The surface this nanobody covered was a patch of short strands and adjoining loops, with a mix of polar, charged and aromatic side chains. It belongs to a bacterial blue (type 1) copper domain-containing protein, and the sequence used may be a single domain of it.

Target: MNISAADDSFSPRTITIAKGSTVTWTNTGAMQHTVTADGGSFDTGLSPGANFSRTFTTAGTYPYYCRFHGAPGGVGMSGVITVMP

Starting nanobody, 124 residues: QVQLQESGGGLVQAGGSLRLSCATSTHISSLKFMAWFRQAPGKEREFVAVLDVDLDITDYANSVKNRFTISRDNAKNTVYLQMNSLKPEDTAVYYCAALYGRYGGRSSRLYYNWGQGTQVTVSS

Computed backbone of the complex, before any changes:
């Protein structure tokens, strides 16, 4: 499952995946981003052209944001990963 | 509260270089973002460069990308802005700012800790 980090958004902004799925973020824009979980379970830089992958094994809702362009709680550059039970 | 002091501003010819310094009253590692903003006469303060302290990554305004570099010296508690290939439109008061919060590093509205500013004037 692929998410594109552009210069002010994650696309798709919300996704639903099965347990054990891997999500890959790719920075397709020109600005520096991060992929940062609201709850702190991941926090990584995402330079232009770089990617980050994470496998989700536990059901639940994982809101996240970019530390430069967004904030926790769905503010600004943000998204949600939903992992089905 | 961190105290910030800029230095290194001055008059420089177009195409020239200048390095600004921002001394901090605390260890840089206790902050979350260090940034440079600038304000030209009659204009709003605008973002220039930011350092995410925890991740050690940087970002820049498009107008200065590849010409300006933000960096730090933890031992001296100092952040720098190296400005190369300067243009008359870079003329402004340059402000150093520090942010304790984990996010919003490009947003001037989230910064409460500012230096007094240092004037940079680029002549043609």
């Amino acid at each position: 499952m692929n998410i594109s980090a552009a210069d002010d958004s994650f696309s798709p902004r919300t996704i639903t995946i099965a347990k054990g799925s891997t999500v890959t973020w790719t920075n397709t824009g020109a600005m520096q981003h991060t992929v940062t979980a609201d709850g702190g379970s991941f926090d990584t830089g995402l330079s232009p052209g770089a990617n980050f992958s994470r496998t989700f094994t536990t059901a639940g809702t994982y809101p996240y944001y970019c530390r430069f362009h967004g904030a926790p709680g769905g503010v600004g550059m943000s998204g949600v990963i939903t992992v089905m039970p | 509260q961190v105290q910030l002091q800029e230095s290194g501003g001055g008059l420089v010819q177009a195409g020239g270089s200048l390095r600004l310094s921002c001394a901090t009253s605390t260890h840089i590692s206790s902050l979350k973002f260090m940034a440079w903003f600038r304000q030209a006469p009659g204009k709003e303060r605008e973002f220039v460069a930011v350092l995410d302290v925890d991740l050690d990554i940087t970002d820049y305004a498009n107008s200065v990308k590849n010409r300006f570099t933000i960096s730090r010296d933890n031992a001296k508690n100092t952040v720098y802005l190296q400005m190369n290939s300067l243009k008359p439109e870079d003329t402004a008061v340059y402000y150093c700012a520090a942010l304790y919060g984990r996010y919003g590093g490009r947003s001037s509205r989230l910064y409460y800790n500012w230096g007094q500013g240092t004037q940079v004037t680029v002549s043609s």

The structures and binding effects below were predicted by a model, and experiments might show otherwise. Residues are numbered sequentially along each chain, without an antibody numbering scheme. Every change was made in the nanobody, on the best design so far. At the outset, the model could not place the nanobody on the target with confidence.

The first design changed Tyr103 to Phe in CDR3 and was predicted to be neutral. Removing the hydroxyl from the ring left the placement as uncertain as before, so there were no reliable contacts to compare. Tyr103 stayed.

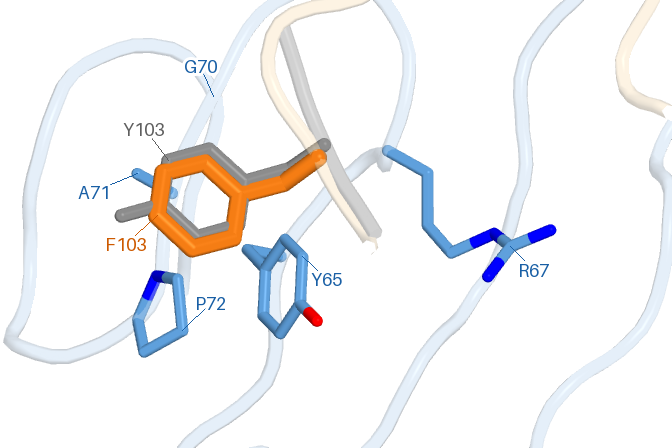
Tyr103 to Phe near the target's Tyr65, Ala71 and Pro72, with the old side chain gray, the new one orange and target residues blue. The close-ups each come from a single predicted structure, whose polar contacts are dashed; only those that persist from model to model count as bonds in the text.

Changing Leu55 to Val in CDR2 and Gly104 to Asn in CDR3 was predicted to impair binding. One side chain became shorter and a glycine gained a polar one, but neither version settled on the target, so contacts could not explain the loss. Both changes were dropped.

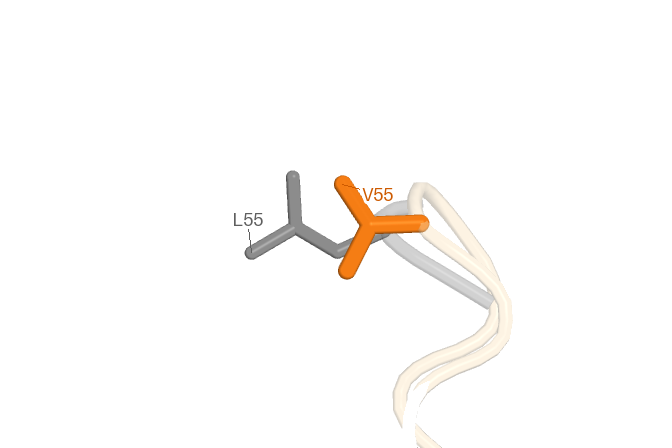
Leu55 to Val, with the old binder laid onto the new pose and no target residue close enough to draw.

Lys32 to Glu in CDR1, paired with Leu55 to Tyr, scored below the starting design. This reversed a charge and added an aromatic ring, again without a dependable placement to interpret. Neither was kept.

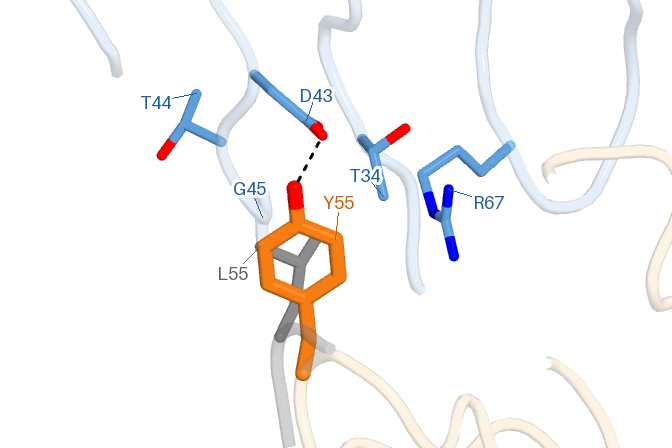
Leu55 to Tyr beside the target's Thr34, Asp43, Thr44, Gly45 and Arg67.

With Lys32 to Asp and Gly104 to Ser, the nanobody was less likely to bind, by the model. Its position remained unresolved, and the pair was discarded. Both acidic replacements for Lys32 had come with another change, so the charge reversal could not be blamed alone.

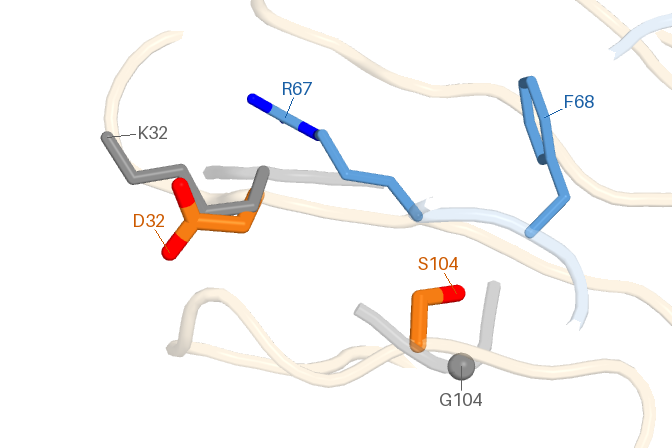
Gly104 to Ser and Lys32 to Asp, with the target's Arg67 and Phe68.

Asp59 to Ala in CDR2, together with Ser108 to Glu in CDR3, was predicted to improve binding. The model now found a definite placement, in which Ala59 rested against the target's Gln32 and Phe68. Glu108 made no lasting contact with the target, so any contribution from it may have been indirect. The credit could not be divided, and both changes went into the best design so far.

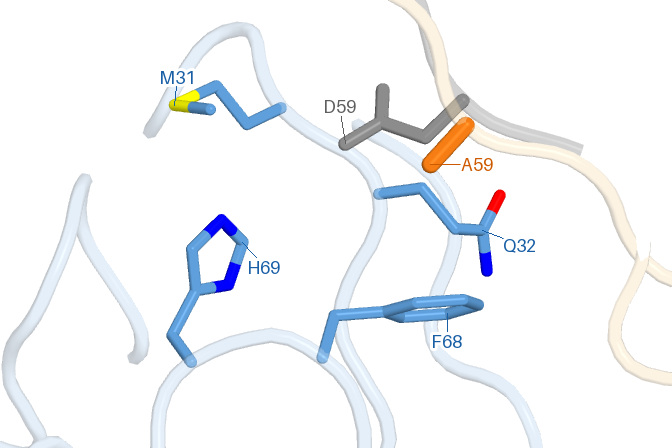
Asp59 to Ala among the target's Met31, Gln32, Phe68 and His69.

Asp52 to Glu and Leu55 to Ile, both in CDR2, gave a large predicted loss. Asp52 had formed a salt bridge with the target's Arg67 and touched its Phe68, while Leu55 had lain against its Thr34, Asp43 and Thr44. Afterward the placement was no longer reliable. Charge and hydrophobicity were preserved, which suggests that the longer reach of Glu or the earlier branching of Ile fitted poorly. The pair was set aside.

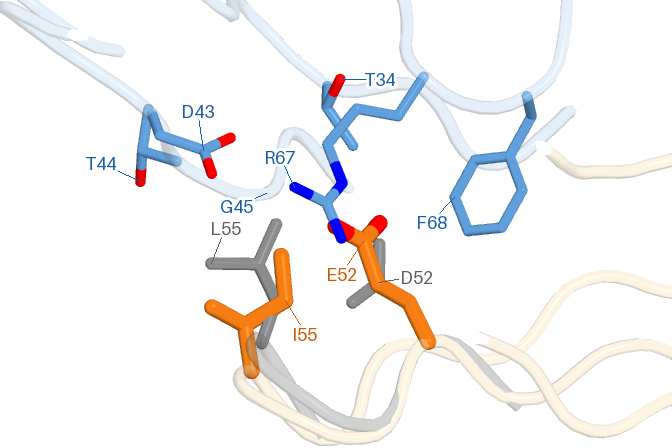
Asp52 to Glu and Leu55 to Ile, laid onto the earlier design's pose, near the target's Thr34, Asp43, Arg67 and Phe68.

Asp52 to Gly with Ala59 to Pro scored far below the best design so far, and was not kept. Glycine removed the side chain that had met the target's Arg67 and Phe68, and proline constrained the backbone where Ala59 had met its Gln32 and Phe68. Either could have been why the model lost track of the interface.

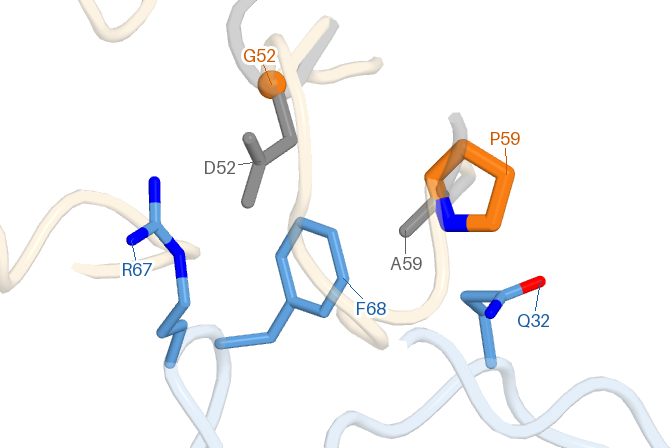
Asp52 to Gly and Ala59 to Pro, laid onto the earlier design's pose, with the target's Gln32, Arg67 and Phe68.

Ile57 to Leu and Ala59 to Asp, both in CDR2, were predicted to be beneficial together. Leu57 leaned on the target's Gln32 and Phe68, as Ile had. Asp59 gave up alanine's contact with Phe68 but stayed against Gln32 and hydrogen-bonded to its backbone, which a methyl group cannot do. In CDR3, the nanobody's Arg106 also gained a main-chain hydrogen bond with the target's Phe68.

Both changes were carried forward. Asp59 was the original residue, so alanine had not been essential for a definite placement, at least with Leu57 and Glu108 present.

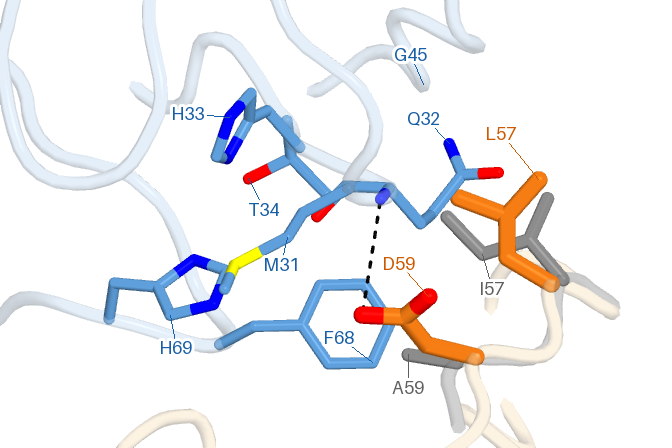
Ile57 to Leu and Ala59 to Asp beside the target's Met31, Gln32, Phe68 and His69.

Gly104 to Val, made alone, was predicted to impair binding severely. The backbone of Gly104 had been hydrogen-bonded to the backbone of the target's Arg67, and with valine the nanobody had no trustworthy position. Glycine allows close approaches and backbone angles that other residues resist, and this spot probably needed that freedom. The earlier designs carrying Asn or Ser here fitted that reading, though they could not prove it. Gly104 stayed.

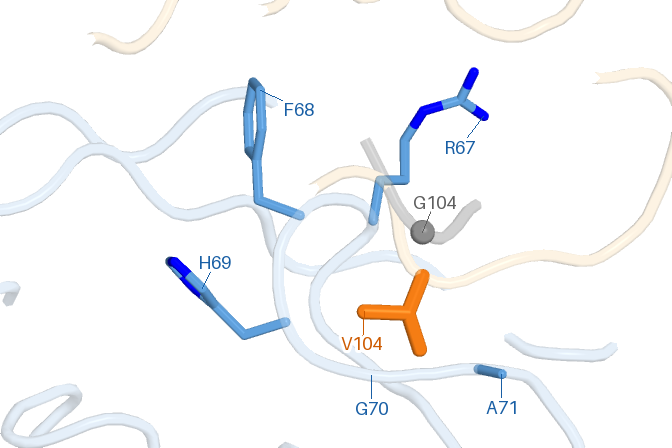
Gly104 to Val against the target's loop from Arg67 to Ala71.

Asp52 to Leu, also a single change, produced a large predicted gain. The salt bridge with the target's Arg67 went, and leucine nestled against both Arg67 and Phe68. Elsewhere, the backbone of the nanobody's Arg102 gained a hydrogen bond to Arg67, while the nanobody's Asp54 came close to the like-charged Asp43 of the target.

An arginine has a hydrocarbon stem as well as a charged tip, and beside a phenylalanine it can offer a largely nonpolar surface. Leucine branches at the same point as aspartate, so it plausibly filled a similar space without the cost of stripping water from a charge. This became the best design so far.

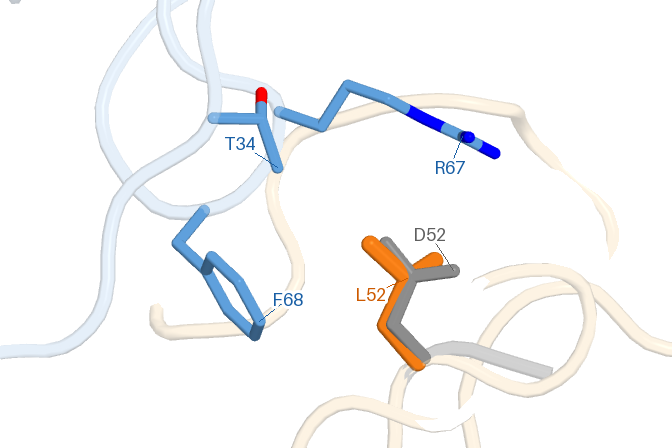
Asp52 to Leu next to the target's Thr34, Arg67 and Phe68.

Leu52 to Tyr combined with Leu57 to Ala was far less likely to bind, by the model. Both leucines had touched the target's Phe68, with Leu52 also meeting Arg67 and Leu57 meeting Gln32. The variant could not be placed with any assurance, perhaps because tyrosine crowded one side of Phe68 or alanine left a gap on the other. Both leucines were retained.

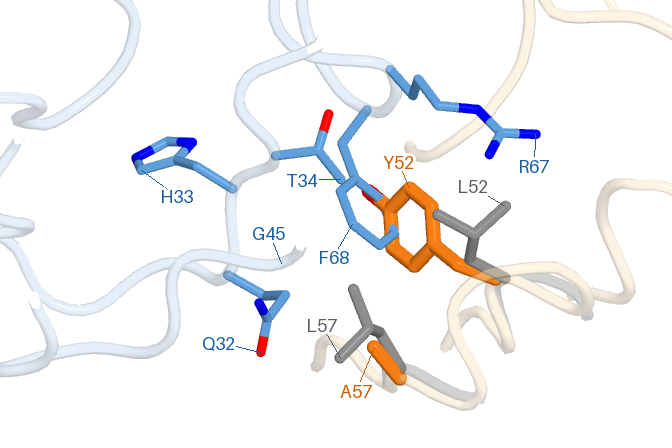
Leu52 to Tyr and Leu57 to Ala, laid onto the earlier design's pose, around the target's Gln32, Arg67 and Phe68.

Leu55 to Tyr, this time by itself, scored below the best design so far. Leu55 had only grazed the target's Thr34, Asp43, Thr44, Gly45 and Arg67. Tyrosine pressed against Asp43 and hydrogen-bonded to its side chain and backbone, but the nanobody's Leu52 lost contact with the target's Arg67, and Leu57 with Phe68. The new bonds at the edge seem to have cost more useful packing at the center, and the change was dropped.

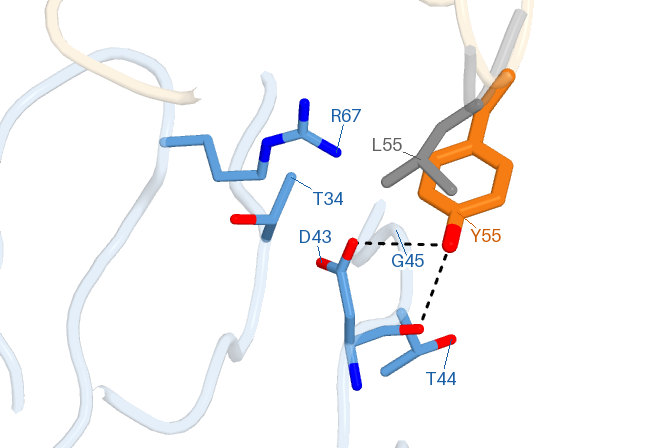
Leu55 to Tyr with the target's Thr34, Asp43, Thr44, Gly45 and Arg67.

Leu52 to Met, with Gly105 to Tyr in CDR3, was predicted to be strongly deleterious. Leu52 had fitted against the target's Arg67 and Phe68, and Gly105 had shared a main-chain hydrogen bond with Arg67. No reliable interface remained. A bulky ring where the backbones met is a plausible cause, though the longer, more flexible methionine may have contributed. Neither change was kept.

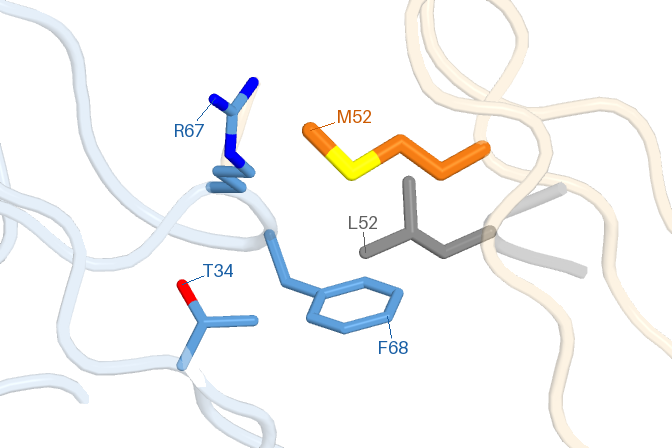
Leu52 to Met beside the target's Thr34, Arg67 and Phe68.

Leu55 to Arg and Thr58 to Trp, both in CDR2, scored far below the best design so far. In place of leucine's light contacts, Arg55 lay against the target's Asp43, forming a salt bridge with it and a hydrogen bond to its backbone. It also brought a positive charge near the target's Arg67. Trp58 merely brushed the target's Gln32, as Thr had, and the nanobody's Arg102 gained contact with Arg67. Repulsion may have offset the salt bridge, but the contacts did not fully explain so large a predicted loss. The pair was discarded.

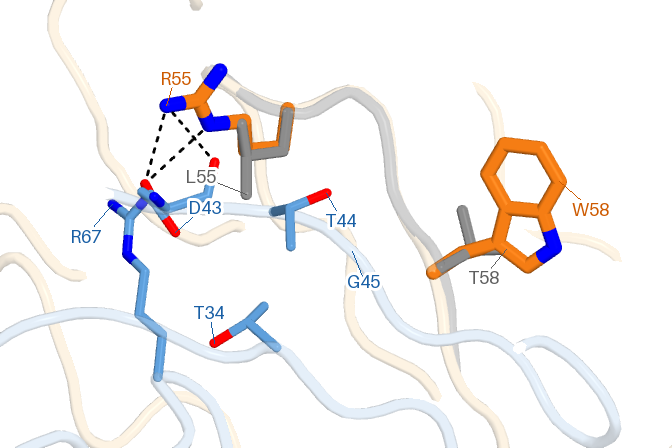
Leu55 to Arg and Thr58 to Trp, with the target's Thr34, Asp43, Thr44, Gly45 and Arg67.

Tyr103 to Arg with Gly104 to Asp brought a steep predicted loss. The ring of Tyr103 had lain on the target's Tyr65, Ala71 and Pro72, a surface suited to an aromatic partner, and Gly104 had bonded to the backbone of its Arg67. With both positions charged, the placement became uncertain. Given the valine result, losing the glycine may have been enough on its own. Both original residues stayed.

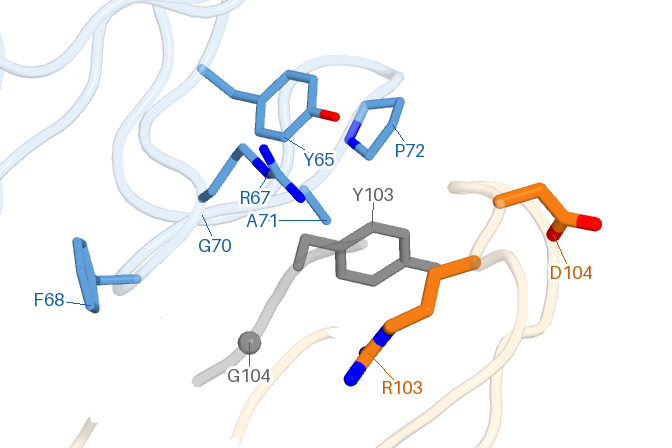
Tyr103 to Arg and Gly104 to Asp, laid onto the earlier design's pose, near the target's Tyr65, Arg67, Ala71 and Pro72.

Leu52 to Arg was predicted to impair binding greatly. It put a long, positive side chain where leucine had fitted against the target's Arg67 and Phe68, and the model could no longer settle on an interface. Crowding and repulsion from Arg67 were both likely reasons. Leu52 stayed.

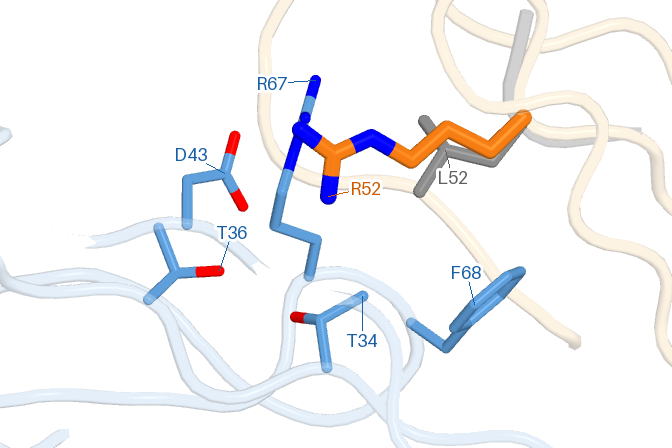
Leu52 to Arg, laid onto the earlier design's pose, among the target's Thr34, Thr36, Asp43, Arg67 and Phe68.

The best design overall was the one that introduced Leu52. It scored far above the start and had a confidently predicted interface. Its net changes were Asp52 to Leu, Ile57 to Leu and Ser108 to Glu.

Final nanobody: QVQLQESGGGLVQAGGSLRLSCATSTHISSLKFMAWFRQAPGKEREFVAVLLVDLDLTDYANSVKNRFTISRDNAKNTVYLQMNSLKPEDTAVYYCAALYGRYGGRSERLYYNWGQGTQVTVSS

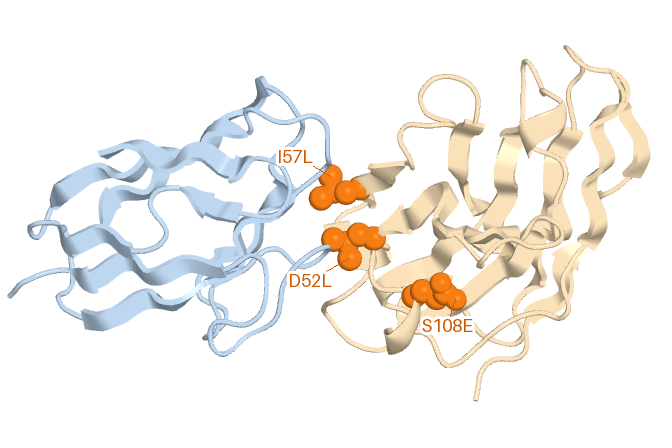
The final complex, with the target pale blue, the nanobody pale orange and the side chains that differ from the start as orange spheres.

The predictions favored a binder built around the target's Arg67 and Phe68. The nanobody's Phe33, Val50, Leu52 and Leu57 gave that pair a hydrophobic partner surface, with compact, branched leucine the best residue tried at position 52. In CDR3, Gly104, Gly105 and Arg106 paired their backbone with that of the same target residues, which argues for keeping both glycines. Next to them, an aromatic ring at position 103 covered the target's Tyr65, Ala71 and Pro72.

Polar groups completed the modelled interface. The nanobody's Asp59 and Lys65 hydrogen-bonded to the backbone of the target's Gln32 and Ala30, respectively. Its Asp54 formed a salt bridge with the target's Arg67, and its Arg102 with Asp43, although each also sat near a like charge.

The predictions argued against a charge at position 52, especially a positive one, against any side chain at 104, and against replacing Leu55 with a larger residue to reach the target's Asp43. They favored a close hydrophobic fit around Arg67 and Phe68, even at the price of a salt bridge.